# Substitutions in a minibinder against an MPN domain-containing protein

The target is an MPN domain-containing protein from unclassified Acidobacteriota.

Target sequence: MQNTTPECLVNLTLEARILQEVIEHAKAAYPNEGCGLVSGTRFIPMPNIAQRASEFEMDPAELIKALRELRTEGEELVAIYHSHPHGPLRPSKTDIERAYYPEAAHLIVSLAELEHPRVAAFRIANGETLEIELRAIV

Starting binder: SEDEAEALIQKIRAPGGFTVSQVLDLLDPLGIPTPSDDGGEVDVSNISDSQVKGMRRFIELMKNKEESLTRALVSYFRRILEQVEKR

This is the structural model for those sequences.
Amino acid sequence: MQNTTPECLVNLTLEARILQEVIEHAKAAYPNEGCGLVSGTRFIPMPNIAQRASEFEMDPAELIKALRELRTEGEELVAIYHSHPHGPLRPSKTDIERAYYPEAAHLIVSLAELEHPRVAAFRIANGETLEIELRAIV
Amino acid sequence: SEDEAEALIQKIRAPGGFTVSQVLDLLDPLGIPTPSDDGGEVDVSNISDSQVKGMRRFIELMKNKEESLTRALVSYFRRILEQVEKR
């Protein structure tokens, strides 16, 4: 049964192990942007095929494969993750222009301080961003 | 099936954007194969002429969209069509 209350629109709740996997992936991809998909049960890392260091683009074939796997397993895509190796903890202009994912939050990992990764979650729609609460549970 | 694919493509162009479900619902009626588990070639041996036309029409209508799911689907269809030309 899906939770459709306003609370699910203003927060993102993830198991701590999933968030830790995302952070470790971002660190491993440094100095390039990492990216991937997050469901309620797992992190699915994706190859970043972008030609520019300040962008991310998930491999289309792997993305379509992963989306079909989520549907087959009855899982819901809850977030799209990417990292900013040097950038701030907020979506870039390009992120906003390309981020038409009405059913998923955007999870950003900033590695401006590599030893102290910072993470934030956003809703991005209609050229606007809203930072939402990120909750890690055990 | 050609008429169903065209109708679905026109529906997806509407304001309000694509959902993951809409993208997947497009792939199923068009009979578009999923990449294999090895991440390599998509099996295109059974792709029909009508499926080719559907994918070409989608690319024509959607190639200039900046939205990431749309761009991914355009790129995916281009890859499939390249494989079809090689068979």

All structures and outcomes here are computed, so they reflect a model's assessment of the interface and no laboratory measurement.

## The binder's helix 2 and loop position 67

What happens with glutamate in place of Val20 and arginine in place of Leu27, both in the binder's helix 2? Predicted affinity falls sharply. The original side chains rest against the target's Leu67 and Arg68, respectively. Charges may be unwelcome at these nonpolar contacts, but the variant cannot be placed reliably enough to check. The starting design remains the parent, the best so far, on which the next round builds.

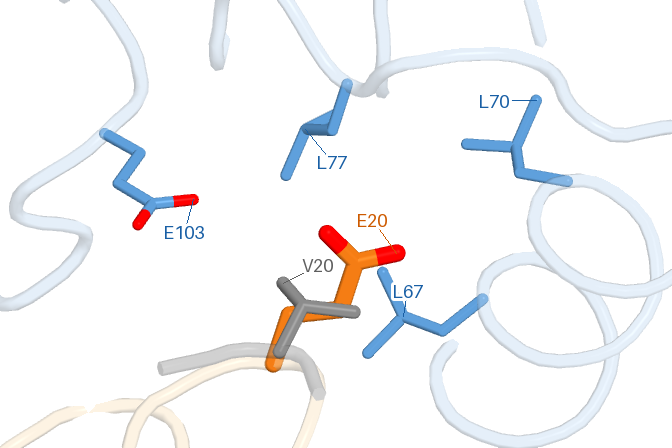
Glutamate in place of Val20 near the target's Leu67, Leu70 and Leu77, with the old side chain gray, the new one orange and target residues blue. These views use one predicted model apiece and draw its polar contacts as dashes; the description keeps to bonds found in a majority of the models.

How does the binder fare with asparagine in place of Glu67, in a loop, and lysine in place of Val74, in helix 4? It comes out behind in the prediction. Asn67 lies against the target's Tyr100 as glutamate does, and position 74 has no stable partner either way. Contacts even appear elsewhere, leaving the decline unexplained.

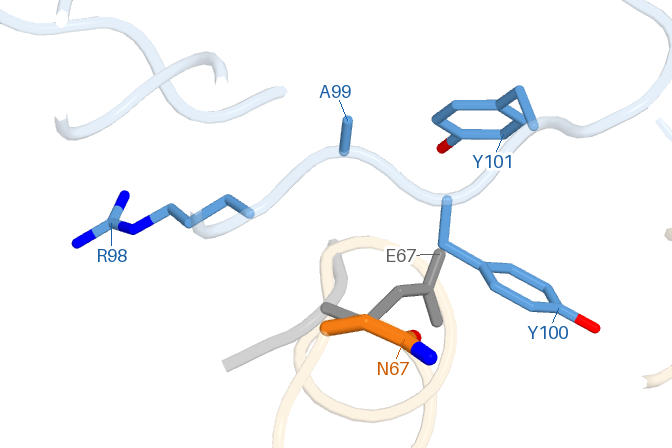
Asparagine in place of Glu67, beside the target's Arg98 through Tyr101.

What does glutamate in place of Leu24, in helix 2, do alone? It is predicted to impair binding. Leucine nestles against the target's Leu67, Arg68 and Arg71. Glutamate keeps both arginines and forms a salt bridge with Arg68, but loses Leu67. Nonpolar packing therefore seems worth more here than an added charge pair.

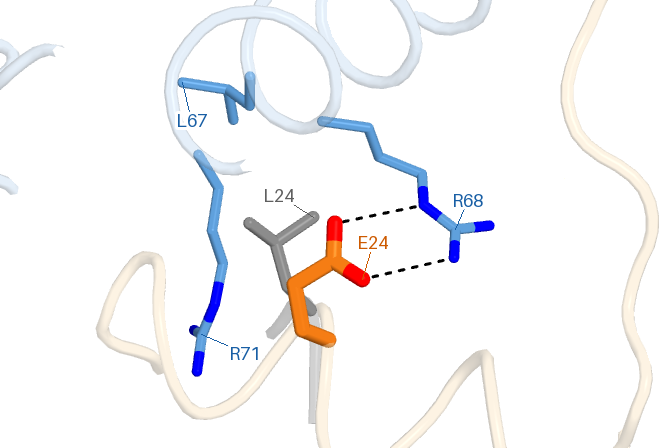
Glutamate in place of Leu24, with the target's Leu67, Arg68 and Arg71.

What about histidine in place of Val20 and glutamine in place of Leu27? The pair is predicted to be deleterious. No dependable bound arrangement emerges, so the fate of the old contacts with the target's Leu67 and Arg68 is unknown. Together with the first round, this suggests that at least one position prefers a nonpolar side chain.

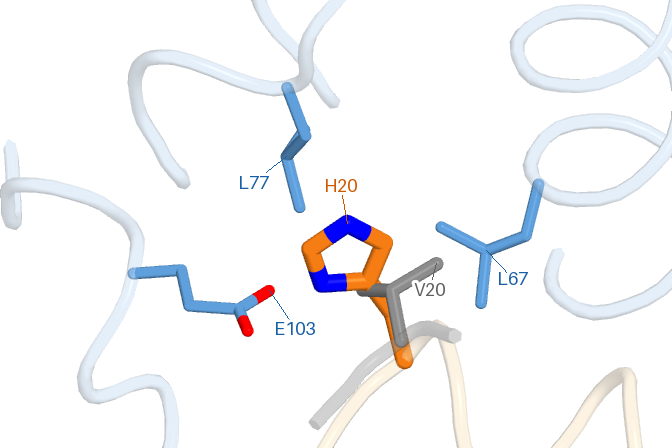
Histidine in place of Val20, near the target's Leu67, Leu77 and Glu103.

Where does tyrosine in place of Ser21, with isoleucine in place of Glu67, leave the design? Predicted affinity falls. Ser21, in helix 2, hydrogen-bonds through its backbone to the target's Arg71. Tyrosine spreads over the target's Leu70, Arg71, Glu75 and Glu76 and bonds to the backbone of Glu75 and Leu77. Meanwhile, Ile67 only grazes the target's Tyr100 loop, and binder Leu27 leaves target Arg68. Either substitution could be responsible.

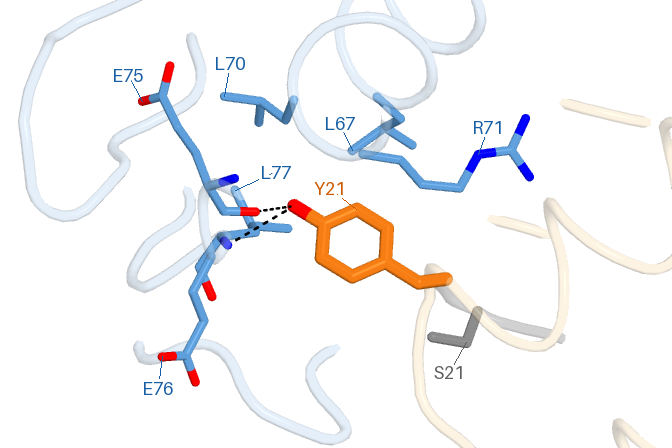
Tyrosine in place of Ser21, with the target's Leu70, Arg71, Glu75, Glu76 and Leu77.

What follows from lysine in place of Gly17, in a loop, and tyrosine in place of Leu24? The variant comes out behind in the prediction. Position 17 loses its faint touch on the target's Tyr100. Tyr24 hydrogen-bonds to the backbone of the target's Leu67 but gives up packing against Arg68. The binder's Ser21 and Asp25 also release the target's Arg71, perhaps because the ring shifts helix 2.

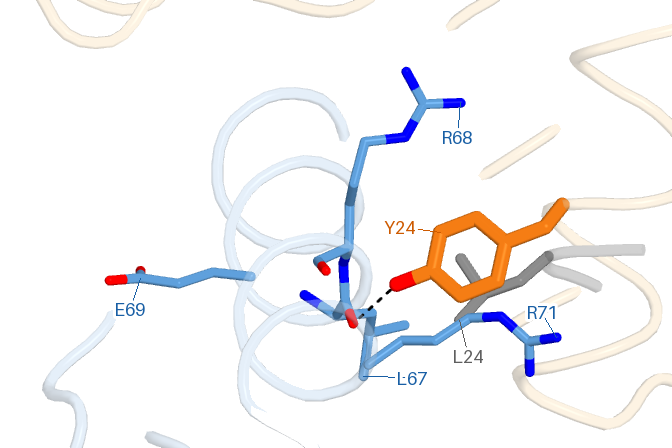
Tyrosine in place of Leu24, beside the target's Leu67, Arg68 and Arg71.

How do tryptophan in place of Leu24 and glutamine in place of Thr34, a loop residue, compare with the parent? Together they are predicted to be neutral, and neither is kept. Tryptophan retains leucine's partners and reaches the target's Ile64, while Gln34 stays against the target's Arg68. The added packing may offset the contacts that the binder's Ser21, Asp25 and Leu27 lose.

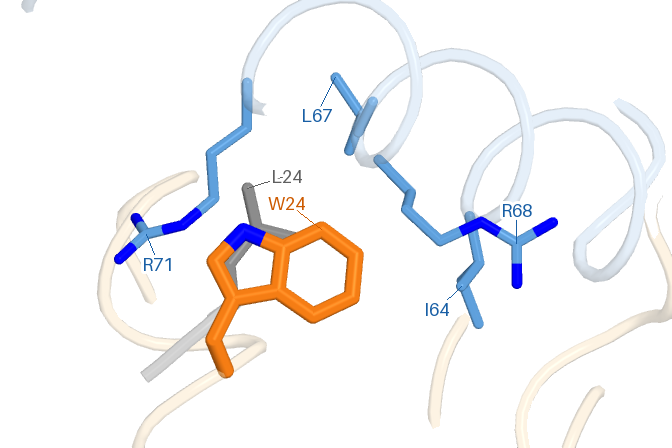
Tryptophan in place of Leu24, with the target's Ile64, Leu67, Arg68 and Arg71.

## The binder's helices and the target's surface around Tyr100

What is the effect of isoleucine in place of Leu27 and valine in place of Tyr76? Predicted affinity holds about level, and the parent stays. Position 27 trades the target's Arg68 for Ile64, while position 76, in helix 4, moves from the target's Ala61 and Ile64 to Pro60. Both new residues are hydrophobic, which may let them settle on neighboring nonpolar surfaces.

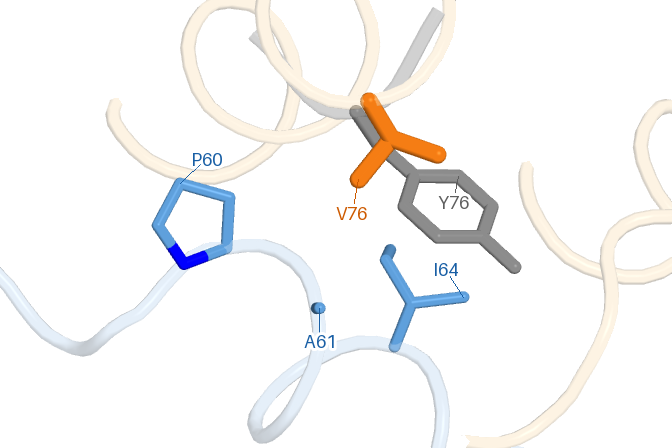
Valine in place of Tyr76, near the target's Pro60, Ala61 and Ile64.

What if the binder carries glutamine in place of Pro33 and phenylalanine in place of Leu69? This is predicted to impair binding severely. In the parent, loop residue Pro33 brushes the target's Arg68, and Leu69 in helix 4 leans on the target's Tyr101. A looser loop or a crowded ring is conceivable, but the modelled complex is too uncertain to say.

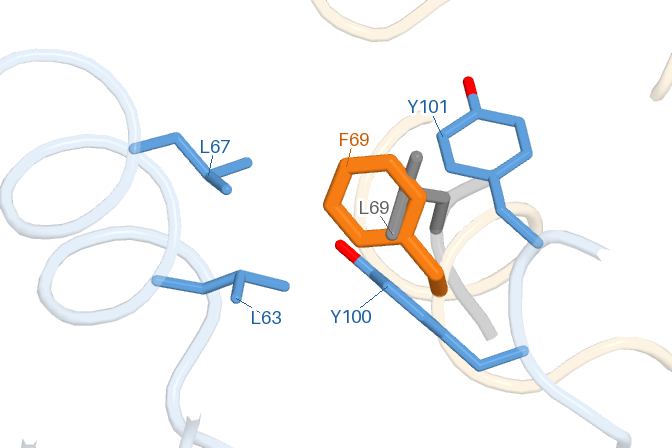
Phenylalanine in place of Leu69, with the target's Leu63, Leu67, Tyr100 and Tyr101.

How do two loop substitutions, isoleucine in place of Phe18 and lysine in place of Glu66, perform? Predicted affinity rises, and this variant becomes the parent. The contacts explain little: position 18 still skims the target's Tyr100, and position 66 its Glu97 and Arg98. Lysine might suit Glu97 electrostatically, but neither substitution is tested alone.

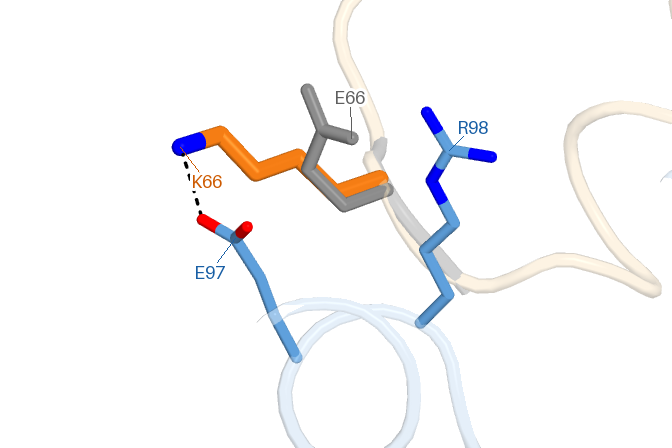
Lysine in place of Glu66, near the target's Glu97 and Arg98.

On this parent, what comes of leucine in place of Ser21 and threonine in place of Leu24? The combination is predicted to be deleterious. Leu21 rests on the target's Arg71 but lacks serine's hydrogen bonds to Arg71 and Glu103. The shorter Thr24 keeps only the target's Arg71, losing Leu67 and Arg68. Either loss could matter.

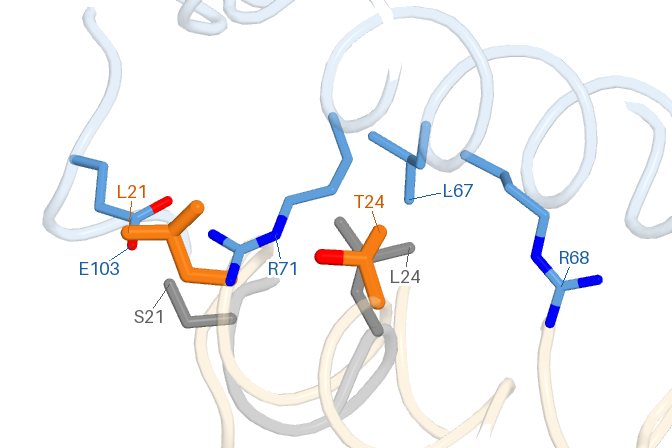
Threonine in place of Leu24 and leucine in place of Ser21, with the target's Leu67, Arg68, Arg71 and Glu103.

What do phenylalanine in place of Thr19 and tryptophan in place of Lys66 do in the loops? The design comes out far behind in the prediction. Position 19 leaves the target's Tyr100 and Pro102 for Glu103, while Trp66 settles against the target's Glu97. The binder's Ser21 and Leu27 lose contacts with the target's arginines, suggesting that added bulk displaces helix 2.

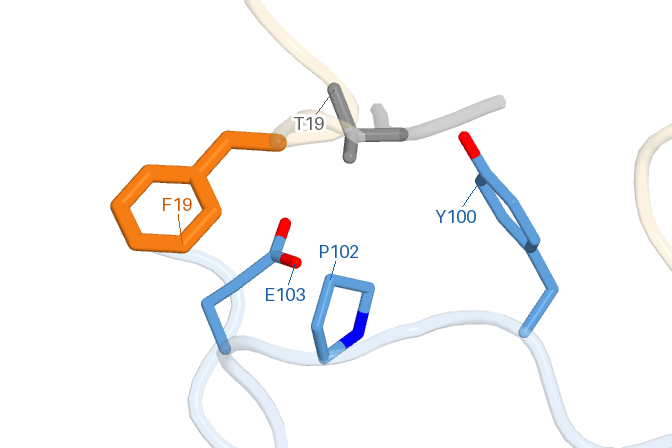
Phenylalanine in place of Thr19, beside the target's Tyr100, Pro102 and Glu103.

What results from leucine in place of Pro29, in helix 2, and aspartate in place of Ser68, in helix 4? The pair is predicted to improve binding, and both are carried forward. Asp68 keeps serine's backbone-to-backbone bond with the target's Arg98 and its packing against Tyr101, exchanging another hydrogen bond for packing on Arg98. Its negative charge may suit that arginine. Position 29 has no lasting target contact either way, but removing proline could steady the helix, so the credit cannot be assigned.

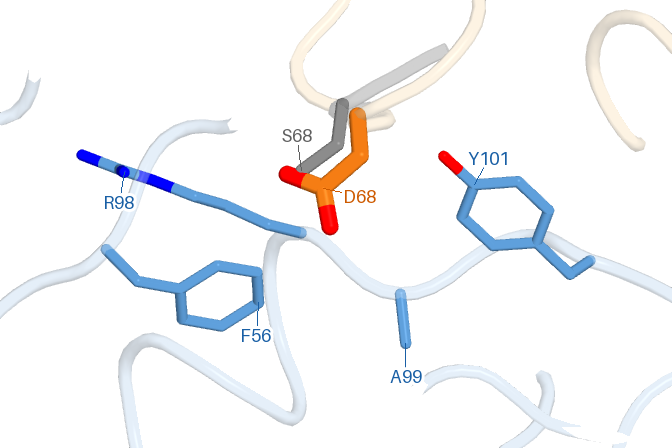
Aspartate in place of Ser68, with the target's Phe56, Arg98 and Tyr101.

## The binder's loops and the patch around the target's Pro60

How does the new parent respond to phenylalanine in place of Ser36 and isoleucine in place of Gly40? Predicted affinity is essentially unchanged, and neither loop substitution is retained. Position 36 bonds to the target's Lys65 through its backbone, which phenylalanine also supplies. Position 40 loses only a glancing contact with the target's Glu62.

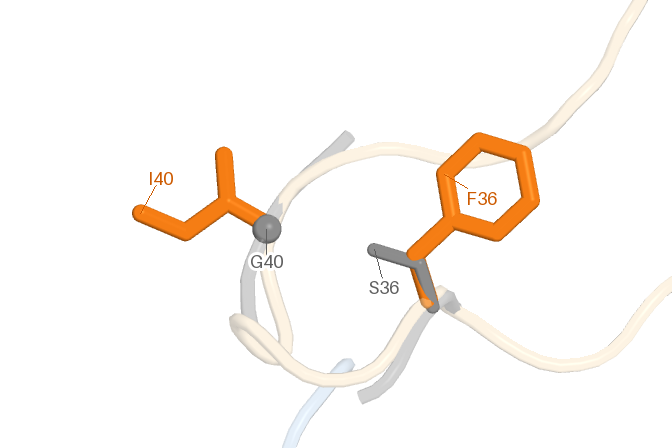
Phenylalanine in place of Ser36 and isoleucine in place of Gly40, with no target residue near enough to draw.

What happens with aspartate in place of Ser21 and glutamate in place of Tyr76? Predicted affinity falls steeply. Asp21 exchanges hydrogen bonds to the target's Arg71 for a salt bridge, while Glu76 abandons the target's Ala61 and Ile64. Since the earlier Val76 variant holds level, this patch plausibly wants a hydrophobic partner, though Asp21 may share the blame.

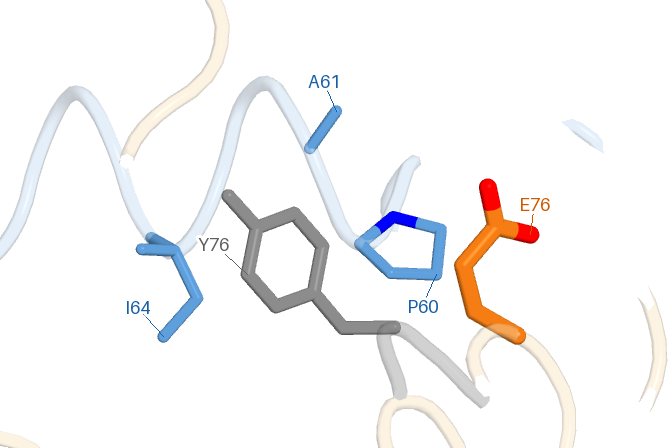
Glutamate in place of Tyr76, near the target's Pro60, Ala61 and Ile64.

What does alanine in place of Ser75 do in helix 4? It is predicted to be neutral, so the parent stands. Both small side chains sit against the target's Pro60, implying that the hydroxyl contributes little.

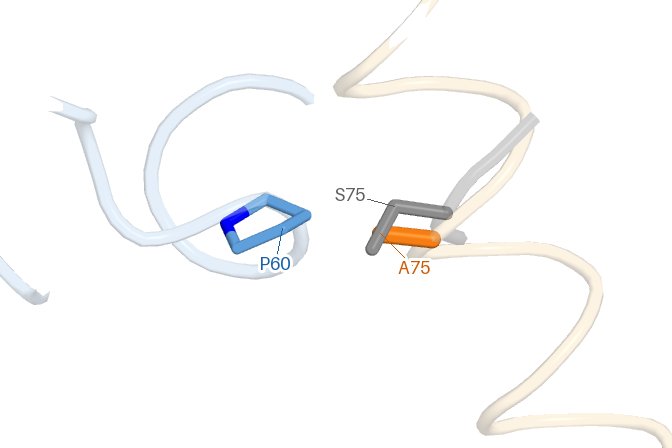
Alanine in place of Ser75, beside the target's Pro60.

How does glutamine in place of Thr34 fare by itself? It comes out about even in the prediction and is not adopted. Glutamine still lies along the target's Arg68 but loses threonine's hydrogen bond to it and the contact with Lys65. The binder's Leu27 and Ile32 regain contacts with that arginine, possibly compensating.

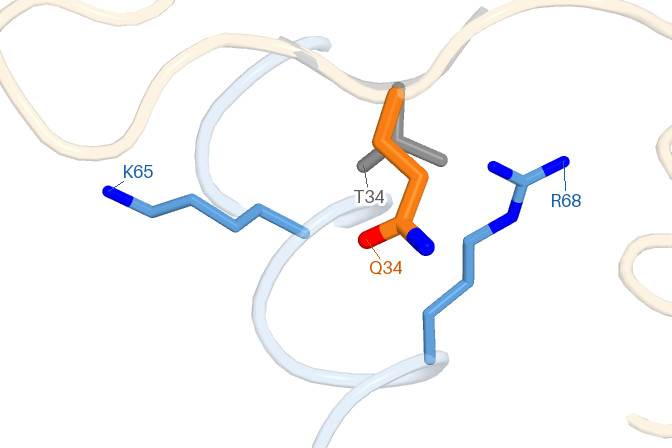
Glutamine in place of Thr34, with the target's Lys65 and Arg68.

What about aspartate in place of Leu24 with leucine in place of Ala72? They are predicted to impair binding. In helix 4, Leu72 turns alanine's light touch into packing against the target's Met58, Pro60 and Leu63. Asp24 forms salt bridges with the target's Arg68 and Arg71 but loses Leu67. That echoes the lone Glu24 substitution, although a cost from Leu72 cannot be excluded.

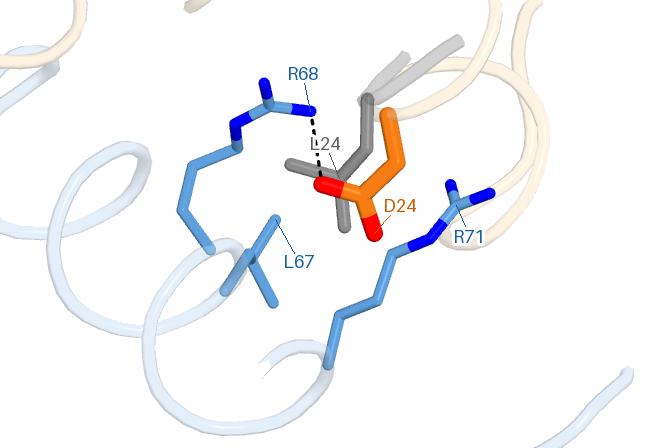
Aspartate in place of Leu24, with the target's Leu67, Arg68 and Arg71.

What is the effect of serine in place of Pro15, in a loop? It is predicted to be beneficial and is kept. Proline has no persistent target contact, and serine only brushes the target's Tyr100, while the binder's Leu69 gains packing against the target's Leu63. A more flexible loop may let the binder seat better, but the direct contacts explain little.

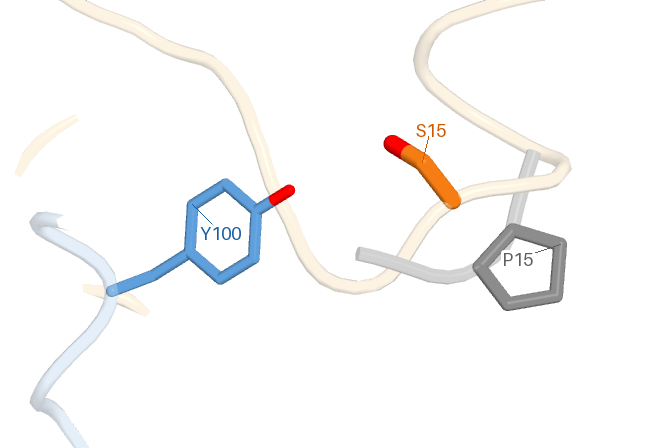
Serine in place of Pro15, near the target's Tyr100.

## The whole interface

The best design comes out far ahead of the start in the prediction, with a confidently modelled interface. It carries serine in place of Pro15, isoleucine in place of Phe18, leucine in place of Pro29, lysine in place of Glu66 and aspartate in place of Ser68.

Final binder: SEDEAEALIQKIRASGGITVSQVLDLLDLLGIPTPSDDGGEVDVSNISDSQVKGMRRFIELMKNKKEDLTRALVSYFRRILEQVEKR

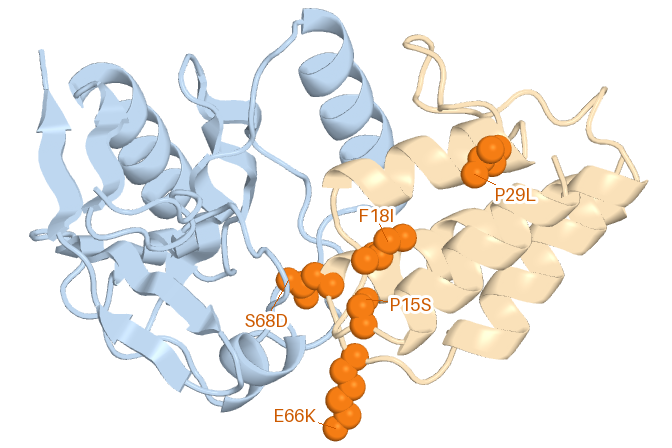
The final complex, with the target pale blue, the binder pale orange and side chains that differ from the start as orange spheres.

On binder helix 2, the predictions favor nonpolar Val20 and Leu24 against the target's Leu67, with a hydrophobic residue at position 27. Beside them, a small, hydrogen-bonding Ser21 and acidic Asp25 and Asp28 engage the target's Arg68 and Arg71 patch. The binder's Asp37 extends this charge pairing to the target's Lys65.

On helix 4, they favor Asp68 beside the target's Arg98, Leu69 against its Leu63 and Tyr101, small residues at binder positions 72 and 75 over its Pro60, and a hydrophobic side chain at 76.

The predictions disfavor trading Leu24's packing for salt bridges. Judging from paired substitutions, they also disfavor polar residues at both 20 and 27, a negative charge at 76, and aromatic bulk at 19 and 66 together. Extra contacts alone are a poor guide, since several variants gain them while predicted affinity falls.